# Substitutions in a nanobody directed at a DUF302 protein

An isoleucine in a loop of the target, with the nanobody's CDR3 gathered around it, is the landmark of this binding site. The target is a DUF302 domain-containing protein from Gammaproteobacteria, and the site runs from that loop across a β-sheet to a methionine in another loop. All structures and effects described here are computed predictions, assessed at the interface, and none is measured.

Target sequence: MKASLKSLSDNIAQANDLFYLNNKSLDTVIGIMDKSLRKQGMQAEAISIDCVPLNKKIVFLLHDAKPDQADIAFGNKAGDINSTRQISLSELTVPVILTFMQEYFT

Starting nanobody: QLQLVESGGGLVQPGGSLRLSCEASGFSILVLDLGWYRQAPGKQRELVAFIRLNGGTDYADSVKGRFTISRDNAKNTVYLQMNSLRPEDTAIYYCAALLTIGGLSATYWGKGTPVTVSS

Co-folded model of the target and the binder:
């Protein structure tokens, strides 16, 4: 696992724990997509947070050519994308990820 | 938010050339399939040229050999070089982006840039 993916994954896991403390009815599932994207020819990795009761998900994408930033898609389980953001990895801290989860999942 | 802004359209004589630009903001084009579509008055929007994120290209038969799609990843921009223009190329040209990731997909459209080829 690349260091940037590991760091983001750890931050997401911490944000998810904090989110659950105040949102016990909103189960979330974290998925890591490091091999499947590369098999499709994309030089990228991704992490998803799926909020199961709401059928909503957030996908964080890290591209090899842009190692200091993340592209983020906010969507639903039908496959629609509602919005996107772009942010530097240094700014993608636990509090910021938690804010994204609170704004989109509540 | 991912946004696409086209430029470079205008009025040109038959046989002339134009270069259209589409600048993306709010998301990297490195993970997008990108294309140009056009819509003439009274007609359906049609694919003109498409460039996949792996670099593969595809063109409508009516423009092969005359139009070239390319991308500049550092500028987050896709281009359409249009040579040997004909009156039937007159249309509004739209930039499009396909984002597919994590089971999510969406198509994004620019507002279009008009191209008129006057005889």
């Amino acid at each position: 696992m690349k260091a940037s993916l590991k760091s983001l994954s750890d931050n997401i896991a911490q944000a998810n724990d904090l989110f659950y403390l105040n949102n016990k009815s909103l189960d979330t599932v974290i998925g890591i997509m490091d091999k499947s994207l590369r098999k499709q020819g994309m030089q990228a990795e991704a992490i998803s947070i799926d909020c199961v009761p709401l059928n909503k998900k957030i996908v964080f994408l890290l591209h090899d050519a842009k190692p200091d930033q993340a592209d983020i898609a906010f969507g639903n389980k039908a496959g629609d994308i509602n919005s996107t953001r772009q942010i530097s990895l240094s700014e993608l801290t636990v509090p910021v990820i938690l804010t994204f989860m609170q704004e989109y999942f509540t | 938010q991912l946004q696409l802004v086209e430029s470079g359209g205008g009025l040109v004589q038959p046989g002339g050339s134009l270069r259209l630009s589409c600048e993306a903001s709010g998301f990297s084009i490195l993970v997008l399939d990108l294309g140009w579509y056009r819509q003439a008055p009274g007609k359906q929007r049609e694919l003109v040229a498409f460039i996949r994120l792996n670099g593969g290209t595809d063109y409508a038969d009516s423009v092969k050999g005359r139009f070239t799609i390319s991308r500049d990843n550092a500028k987050n921009t896709v281009y359409l070089q249009m040579n040997s223009l004909r009156p039937e190329d007159t249309a509004i040209y739209y930039c499009a982006a396909l984002l597919t990731i994590g089971g999510l997909s969406a198509t994004y459209w620019g507002k279009g840039t008009p191209v008129t080829v006057s005889s």

Numbering is sequential along each chain and follows no antibody scheme. Initially, binder Leu99, Leu104 and Ala106 surround that isoleucine, target Ile81. CDR1 lies across the sheet, CDR2 meets target Met42, and the binder's N-terminus hydrogen-bonds to target Thr84. Each mutant is made from and compared with the parent, the best design up to that point.

## 1. Phe27Lys + Leu104His

Phe27Lys + Leu104His gives a predicted loss of affinity. In the parent, Phe27 of CDR1 rests on target Asp71 and Thr84, while Leu104 of CDR3 lies among target Lys57, Val59, Gly75, Gly79 and Ile81. The mutant cannot be placed reliably on the target. Polar side chains probably replace this packing poorly, though either substitution could be responsible.

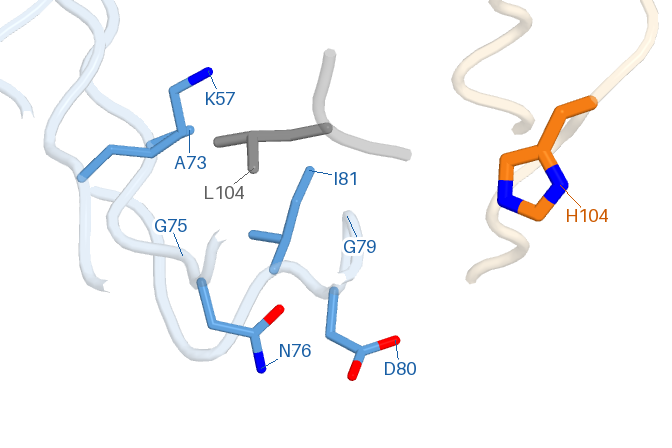
Leu104His is overlaid on the parent's pose near target Lys57, Gly75 and Ile81, with the old side chain gray, the new one orange and target residues blue. In every panel, a dashed line is a polar contact in that particular model; the discussion ignores those that don't recur across predictions.

## 2. Thr100Ile

Thr100Ile leaves predicted affinity essentially unchanged, and the parent is retained. Both side chains at this CDR3 position only graze target Met42, so the added hydrophobic surface apparently finds little to cover.

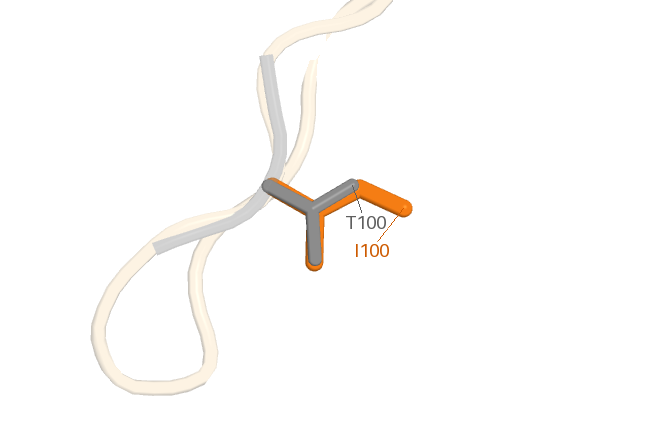
Thr100Ile is shown with no target residue near enough to be drawn.

## 3. Ser28Asn

Ser28Asn is predicted to improve binding and is carried forward. Ser28 of CDR1 only brushes target Asp71 and Gln86, whereas Asn28 hydrogen-bonds to Asp71 through its backbone. Binder Leu30 meanwhile loses contact with target Lys66. Because the new bond comes from the main chain, asparagine may act indirectly, by adjusting how the loop sits.

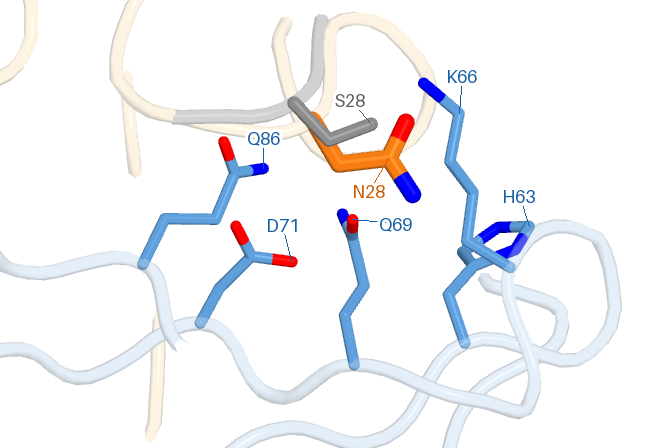
Ser28Asn appears beside target His63, Lys66, Gln69, Asp71 and Gln86.

## 4. Phe27Thr + Leu99Met + Ile101Val + Leu104Val

With Phe27Thr + Leu99Met + Ile101Val + Leu104Val, predicted affinity falls sharply. Besides Phe27 and Leu104, this replaces Leu99, which touches target Ile81, and Ile101, which covers target Val59 and Leu61. No dependable model of the complex results. Shortening several packing side chains together plausibly leaves the interface underfilled, but no single substitution can be blamed.

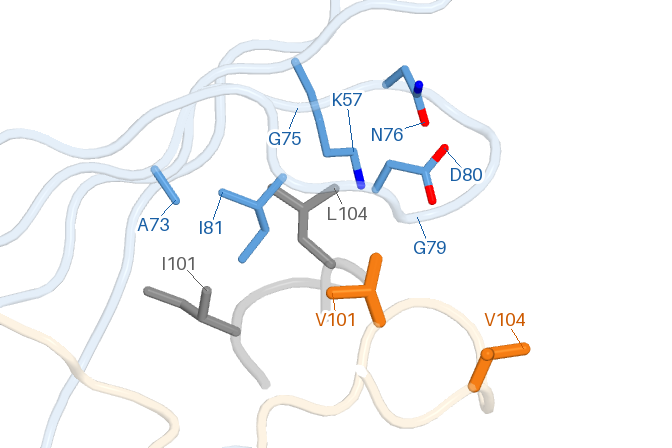
Leu104Val and Ile101Val are overlaid on the parent's pose, with target Lys57, Ala73, Gly75 and Ile81.

## 5. Leu53Phe + Ala106Arg

Leu53Phe + Ala106Arg gives a large predicted gain, and this mutant becomes the parent. In CDR2, Leu53 contacts target Met42, while Phe53 covers Gly41 as well. A flat ring suits a glycine, whose backbone is unobstructed by a side chain. In CDR3, Arg106 keeps alanine's contact with target Ile81 and adds a hydrogen bond to that residue's backbone. Binder Val31 loses contact with target His63. Both substitutions may contribute, in unknown shares.

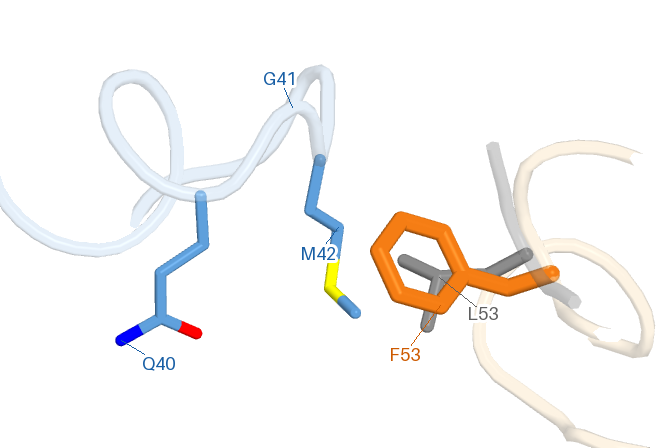
Leu53Phe is shown against target Gln40, Gly41 and Met42.

## 6. Asn28Thr + Ile29Phe + Leu98Gly + Ile101Val

With Asn28Thr + Ile29Phe + Leu98Gly + Ile101Val, predicted affinity increases, and all four substitutions are carried forward. Thr28 retains the backbone bond to target Asp71, adds side-chain hydrogen bonds to Gln69 and Asp71, and leans against His63. Binder positions 29 and 98 have no persistent target contact before or after, and Val101 keeps target Leu61 but gives up Val59.

Elsewhere, binder Phe27 reaches target Leu61, Leu104 reaches target Ala73, and Arg106 bonds to the backbone of target Asn82. Threonine's hydroxyl and methyl groups offer the most direct explanation, although this mutant does not isolate them.

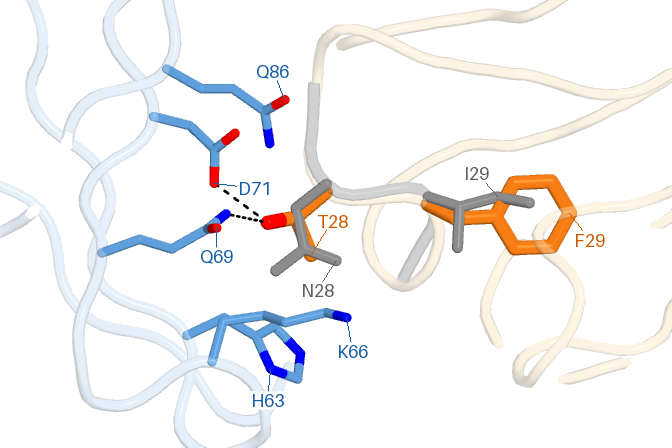
Asn28Thr and Ile29Phe appear with target His63, Gln69 and Asp71.

## 7. Val101Lys + Tyr108Trp

The Val101Lys + Tyr108Trp mutant is expected to be a much weaker binder. Lys101 contacts target Met42 in place of Leu61, and Trp108 settles against target Ile81, which tyrosine only skims. Binder Gln1 loses its bond to the side chain of target Thr84, and binder Phe27 and Leu104 lose target Leu61 and Gly75, respectively. A charge on a nonpolar patch is a likely cost, but the tryptophan may also matter.

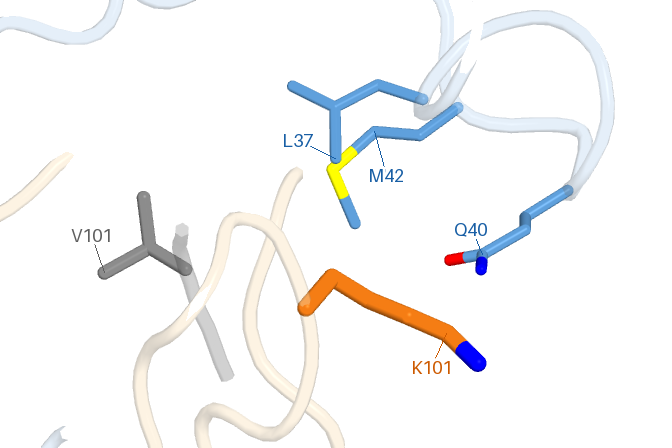
Val101Lys is shown near target Leu37, Gln40 and Met42, with the parent overlaid on the mutant's pose.

## 8. Thr28Ser + Leu99Ile

Thr28Ser + Leu99Ile is predicted to impair binding. Ile99 touches target Ile81 as leucine does. Ser28 keeps the backbone bond to target Asp71 but loses the His63 contact and the side-chain bonds to Gln69 and Asp71. Since serine also has a hydroxyl, threonine's methyl group may serve both to pack and to hold that hydroxyl in position.

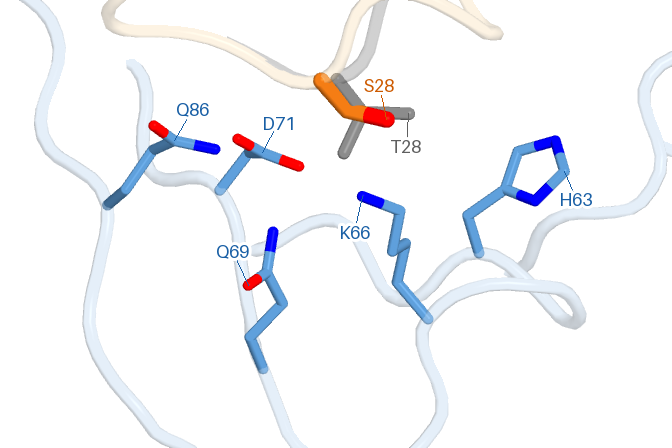
Thr28Ser appears beside target His63, Gln69 and Asp71.

## 9. Thr28Asn + Asp33His + Val101Ile + Arg106Ala

For Thr28Asn + Asp33His + Val101Ile + Arg106Ala, predicted affinity decreases. Asn28 retains only the backbone bond to target Asp71. Ala106 still touches target Ile81 but lacks arginine's bonds to the backbone of Ile81 and Asn82. Ile101 trades target Leu61 for Val59 and Ala73, and binder position 33 makes no lasting contact in either form. The missing hydrogen bonds are the likeliest cause.

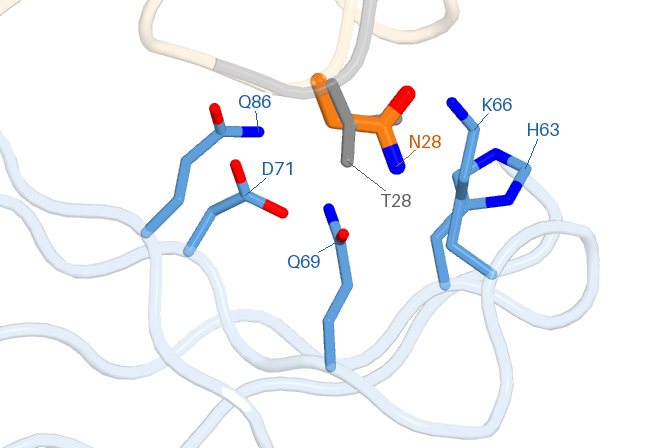
Thr28Asn is shown with target His63, Lys66, Gln69 and Asp71.

## 10. Leu104His

Leu104His alone causes a large predicted loss. Leucine's packing against target Lys57, Val59, Ala73, Gly75, Gly79 and Ile81 gives way to a main-chain hydrogen bond with target Ala78, and the nanobody shifts. Binder Val101 leaves target Leu61, and Ser105 loses its backbone bond with target Gly79. New contacts from binder Leu2, Phe27 and Phe53 do not compensate. This largely nonpolar hollow appears to suit an aliphatic side chain far better than a polar ring.

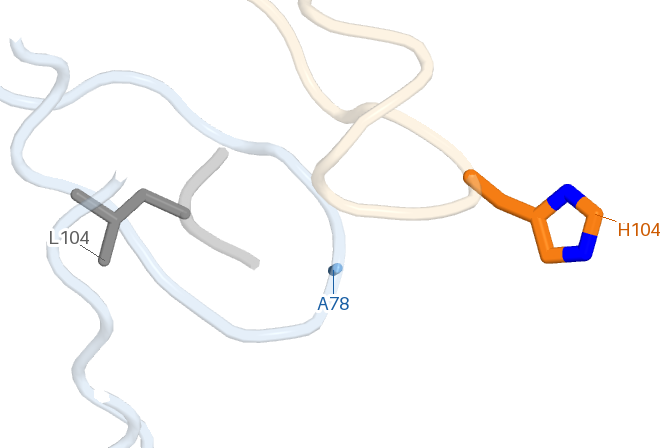
Leu104His is shown beside target Ala78, with the parent overlaid on the mutant's pose.

## 11. Gly26Tyr

With Gly26Tyr, predicted affinity falls. Gly26 of CDR1 lightly touches target Thr84, Arg85 and Gln86, and tyrosine makes similarly marginal contact with Thr84 and Gln86. The contacts do not explain the loss. The loop may benefit from the backbone freedom of glycine.

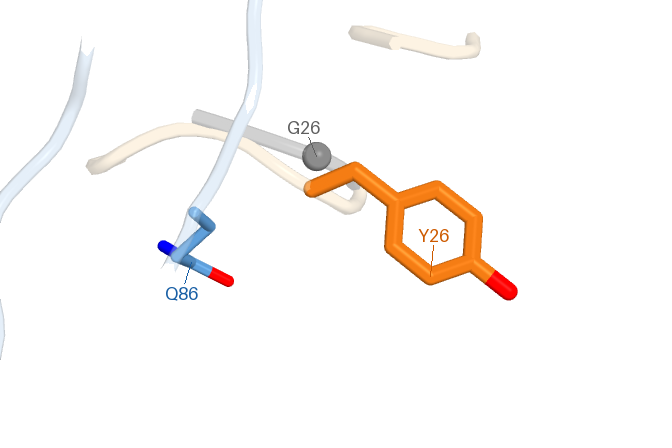
Gly26Tyr appears near target Gln86.

## 12. Thr28Ser + Asp33His + Thr100Ser + Val101Ile

Thr28Ser + Asp33His + Thr100Ser + Val101Ile is expected to yield a weaker binder. Ser28 again keeps only the backbone bond to target Asp71, and binder Arg106 loses its bond to target Asn82. Ile101 adds target Val59 to the Leu61 contact, while binder positions 33 and 100 remain without stable partners. The extra packing seemingly cannot offset the lost polar interactions.

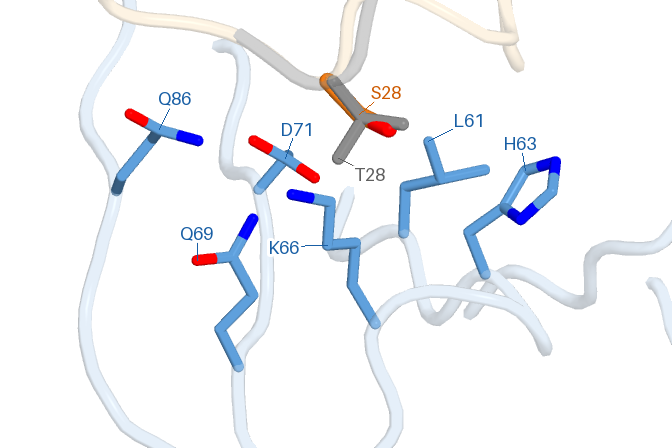
Thr28Ser is shown with target Leu61, His63, Gln69 and Asp71.

## 13. Thr28Asn + Val31Leu

Thr28Asn + Val31Leu produces a predicted loss. Asn28 gives up threonine's side-chain interactions, and Leu31 contacts target Leu61, His63 and Asp71 where valine contacts Met42 and Leu61. Binder Val101 gains target Met33 and Leu37, and Leu2 gains target Thr84, but binder Gln1, Phe27 and Leu104 all lose contacts. The change at position 28 and the wider repacking could each contribute.

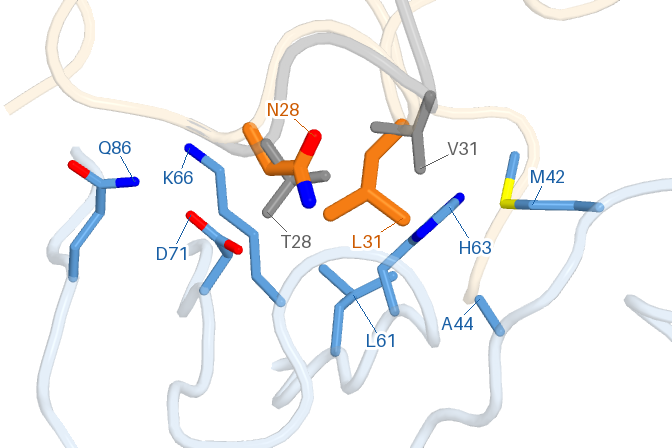
Thr28Asn and Val31Leu appear with target Met42, Leu61, His63 and Asp71.

## 14. Gly26Ser + Phe53Leu

Gly26Ser + Phe53Leu is predicted to impair binding severely. The parent's Gly26 is peripheral, whereas Phe53 covers target Gly41 and Met42. The mutant's placement is too uncertain for contacts to be assigned. Losing the ring is a plausible cause, but the starting nanobody docks with Leu53, so the glycine substitution may share responsibility.

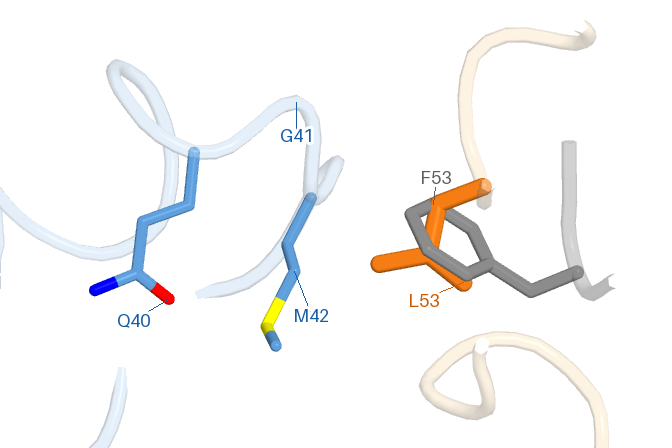
Phe53Leu is shown beside target Gln40, Gly41 and Met42.

## 15. Thr28Lys + Phe53Ile

With Thr28Lys + Phe53Ile, predicted affinity falls steeply, and no trustworthy binding mode emerges. Lysine is probably too long to reproduce threonine's close fit to target His63, Gln69 and Asp71, even though its charge complements the aspartate. Isoleucine offers no flat face to target Gly41 and Met42. The two effects cannot be separated.

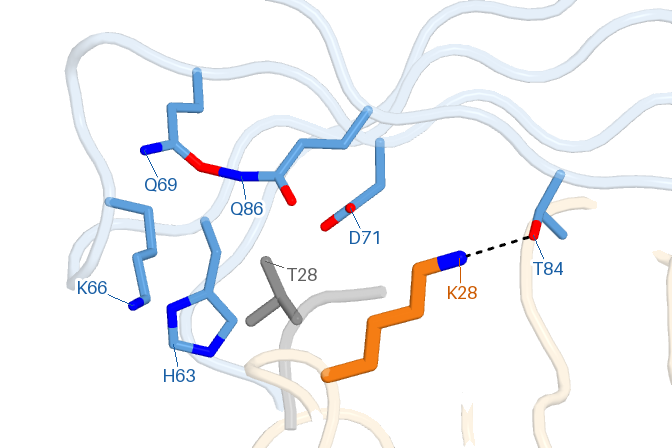
Thr28Lys appears with target His63, Lys66, Gln69 and Asp71.

## 16. Phe53Asn

Phe53Asn gives a large predicted loss. Asn53 still touches target Met42 but no longer covers Gly41. Farther away, binder Gln1 loses its bond to the side chain of target Thr84, and binder Phe27 and Leu104 lose target Leu61 and Ala73, respectively. This single substitution suggests that the aromatic ring helps seat the whole nanobody in a way a small amide cannot.

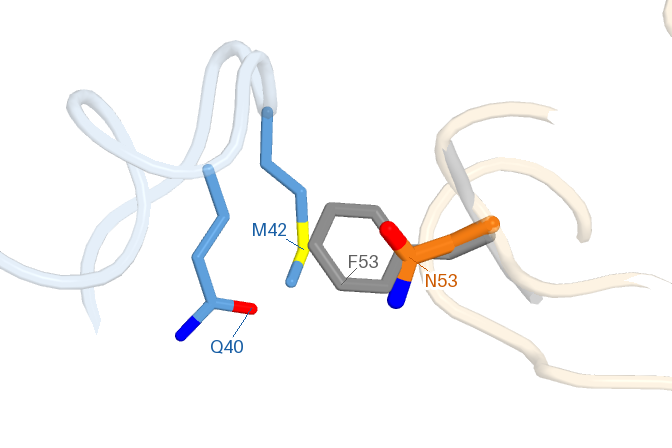
Phe53Asn is shown near target Gln40 and Met42, with the parent overlaid on the mutant's pose.

## 17. Phe27Asn + Arg106Leu

The Phe27Asn + Arg106Leu mutant is expected to be a far weaker binder. It removes the ring lying on target Leu61, Asp71 and Thr84, along with the side chain that bonds to the backbone of target Ile81 and Asn82. The complex is not modelled with confidence, so these losses are an explanation inferred from the parent alone.

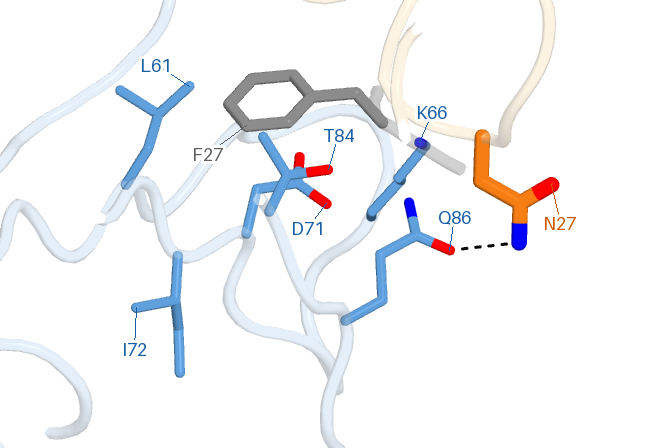
Phe27Asn appears with target Leu61, Asp71 and Thr84.

## 18. Phe27Tyr + Phe53Lys + Gly102Pro + Ser105Gly

For Phe27Tyr + Phe53Lys + Gly102Pro + Ser105Gly, predicted affinity decreases greatly. Tyr27 keeps target Asp71 and Thr84 but exchanges Leu61 for Ala73, and Lys53 retains only target Met42. Pro102 loses the backbone bond to target Lys57, while Gly105 loses the one with target Gly79 and merely brushes Asp80. Binder Gln1 and Arg106 also lose hydrogen bonds. The cost may be spread over several sites, so tyrosine cannot be judged separately.

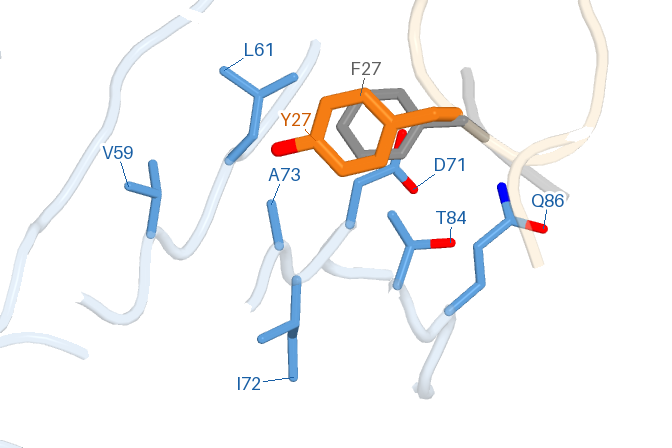
Phe27Tyr is shown against target Leu61, Asp71, Ala73 and Thr84.

## 19. Arg106Val

Arg106Val is predicted to impair binding. Valine lies against target Gly79, Asp80 and Ile81, but its side chain cannot hydrogen-bond to the backbone of Ile81 and Asn82. Binder Leu99 also loses target Ile81, and contacts are reshuffled around CDR1 and the N-terminus. Nonpolar packing here appears to be an inadequate replacement for arginine's reach and hydrogen-bond donors.

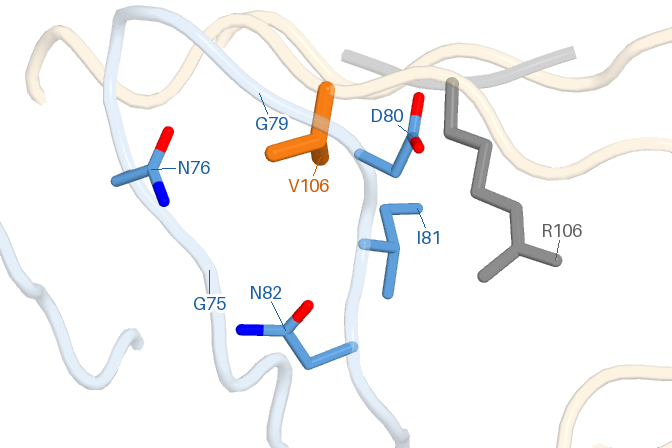
Arg106Val appears beside target Gly79, Asp80, Ile81 and Asn82.

## The highest-ranked design and the target's preferences

Mutant 6 ranks highest and is expected to be a much stronger binder than the starting nanobody, from which it differs by Ser28Thr + Ile29Phe + Leu53Phe + Leu98Gly + Ile101Val + Ala106Arg.

Final sequence: QLQLVESGGGLVQPGGSLRLSCEASGFTFLVLDLGWYRQAPGKQRELVAFIRFNGGTDYADSVKGRFTISRDNAKNTVYLQMNSLRPEDTAIYYCAAGLTVGGLSRTYWGKGTPVTVSS

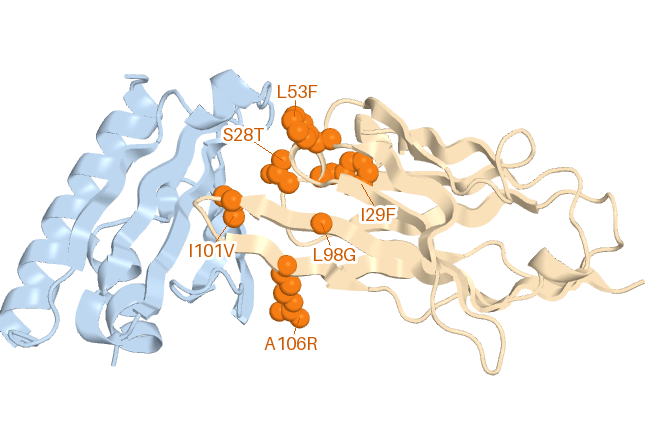
The final complex is shown with the target pale blue, the binder pale orange and the side chains that differ from the start as orange spheres.

The predictions favor a binder that spreads nonpolar side chains across the sheet and its flanking loops. The clearest cases, each supported by a single substitution, are binder Leu104 in the hollow beside target Ile81 and binder Phe53 over target Gly41 and Met42. Binder Phe27 and a valine or isoleucine at position 101 cover the sheet around target Leu61, though these positions are varied only alongside others.

Among polar contacts, the predictions favor binder Thr28, which fits target His63, Gln69 and Asp71 more fully than serine or asparagine, and binder Arg106, which reaches the backbone of target Ile81 and Asn82. The highest-ranked design also preserves main-chain hydrogen bonds from its N-terminus, Gly102 and Ser105 to target Thr84, Lys57 and Gly79, respectively.

The predictions argue against polar replacements at binder positions 53 and 104, a short nonpolar side chain at 106, and a bulky ring in place of Gly26. With less certainty, they also disfavor lysine at 27, 28 or 101, small polar residues at 27, and changes that disturb the backbone bonds of CDR3.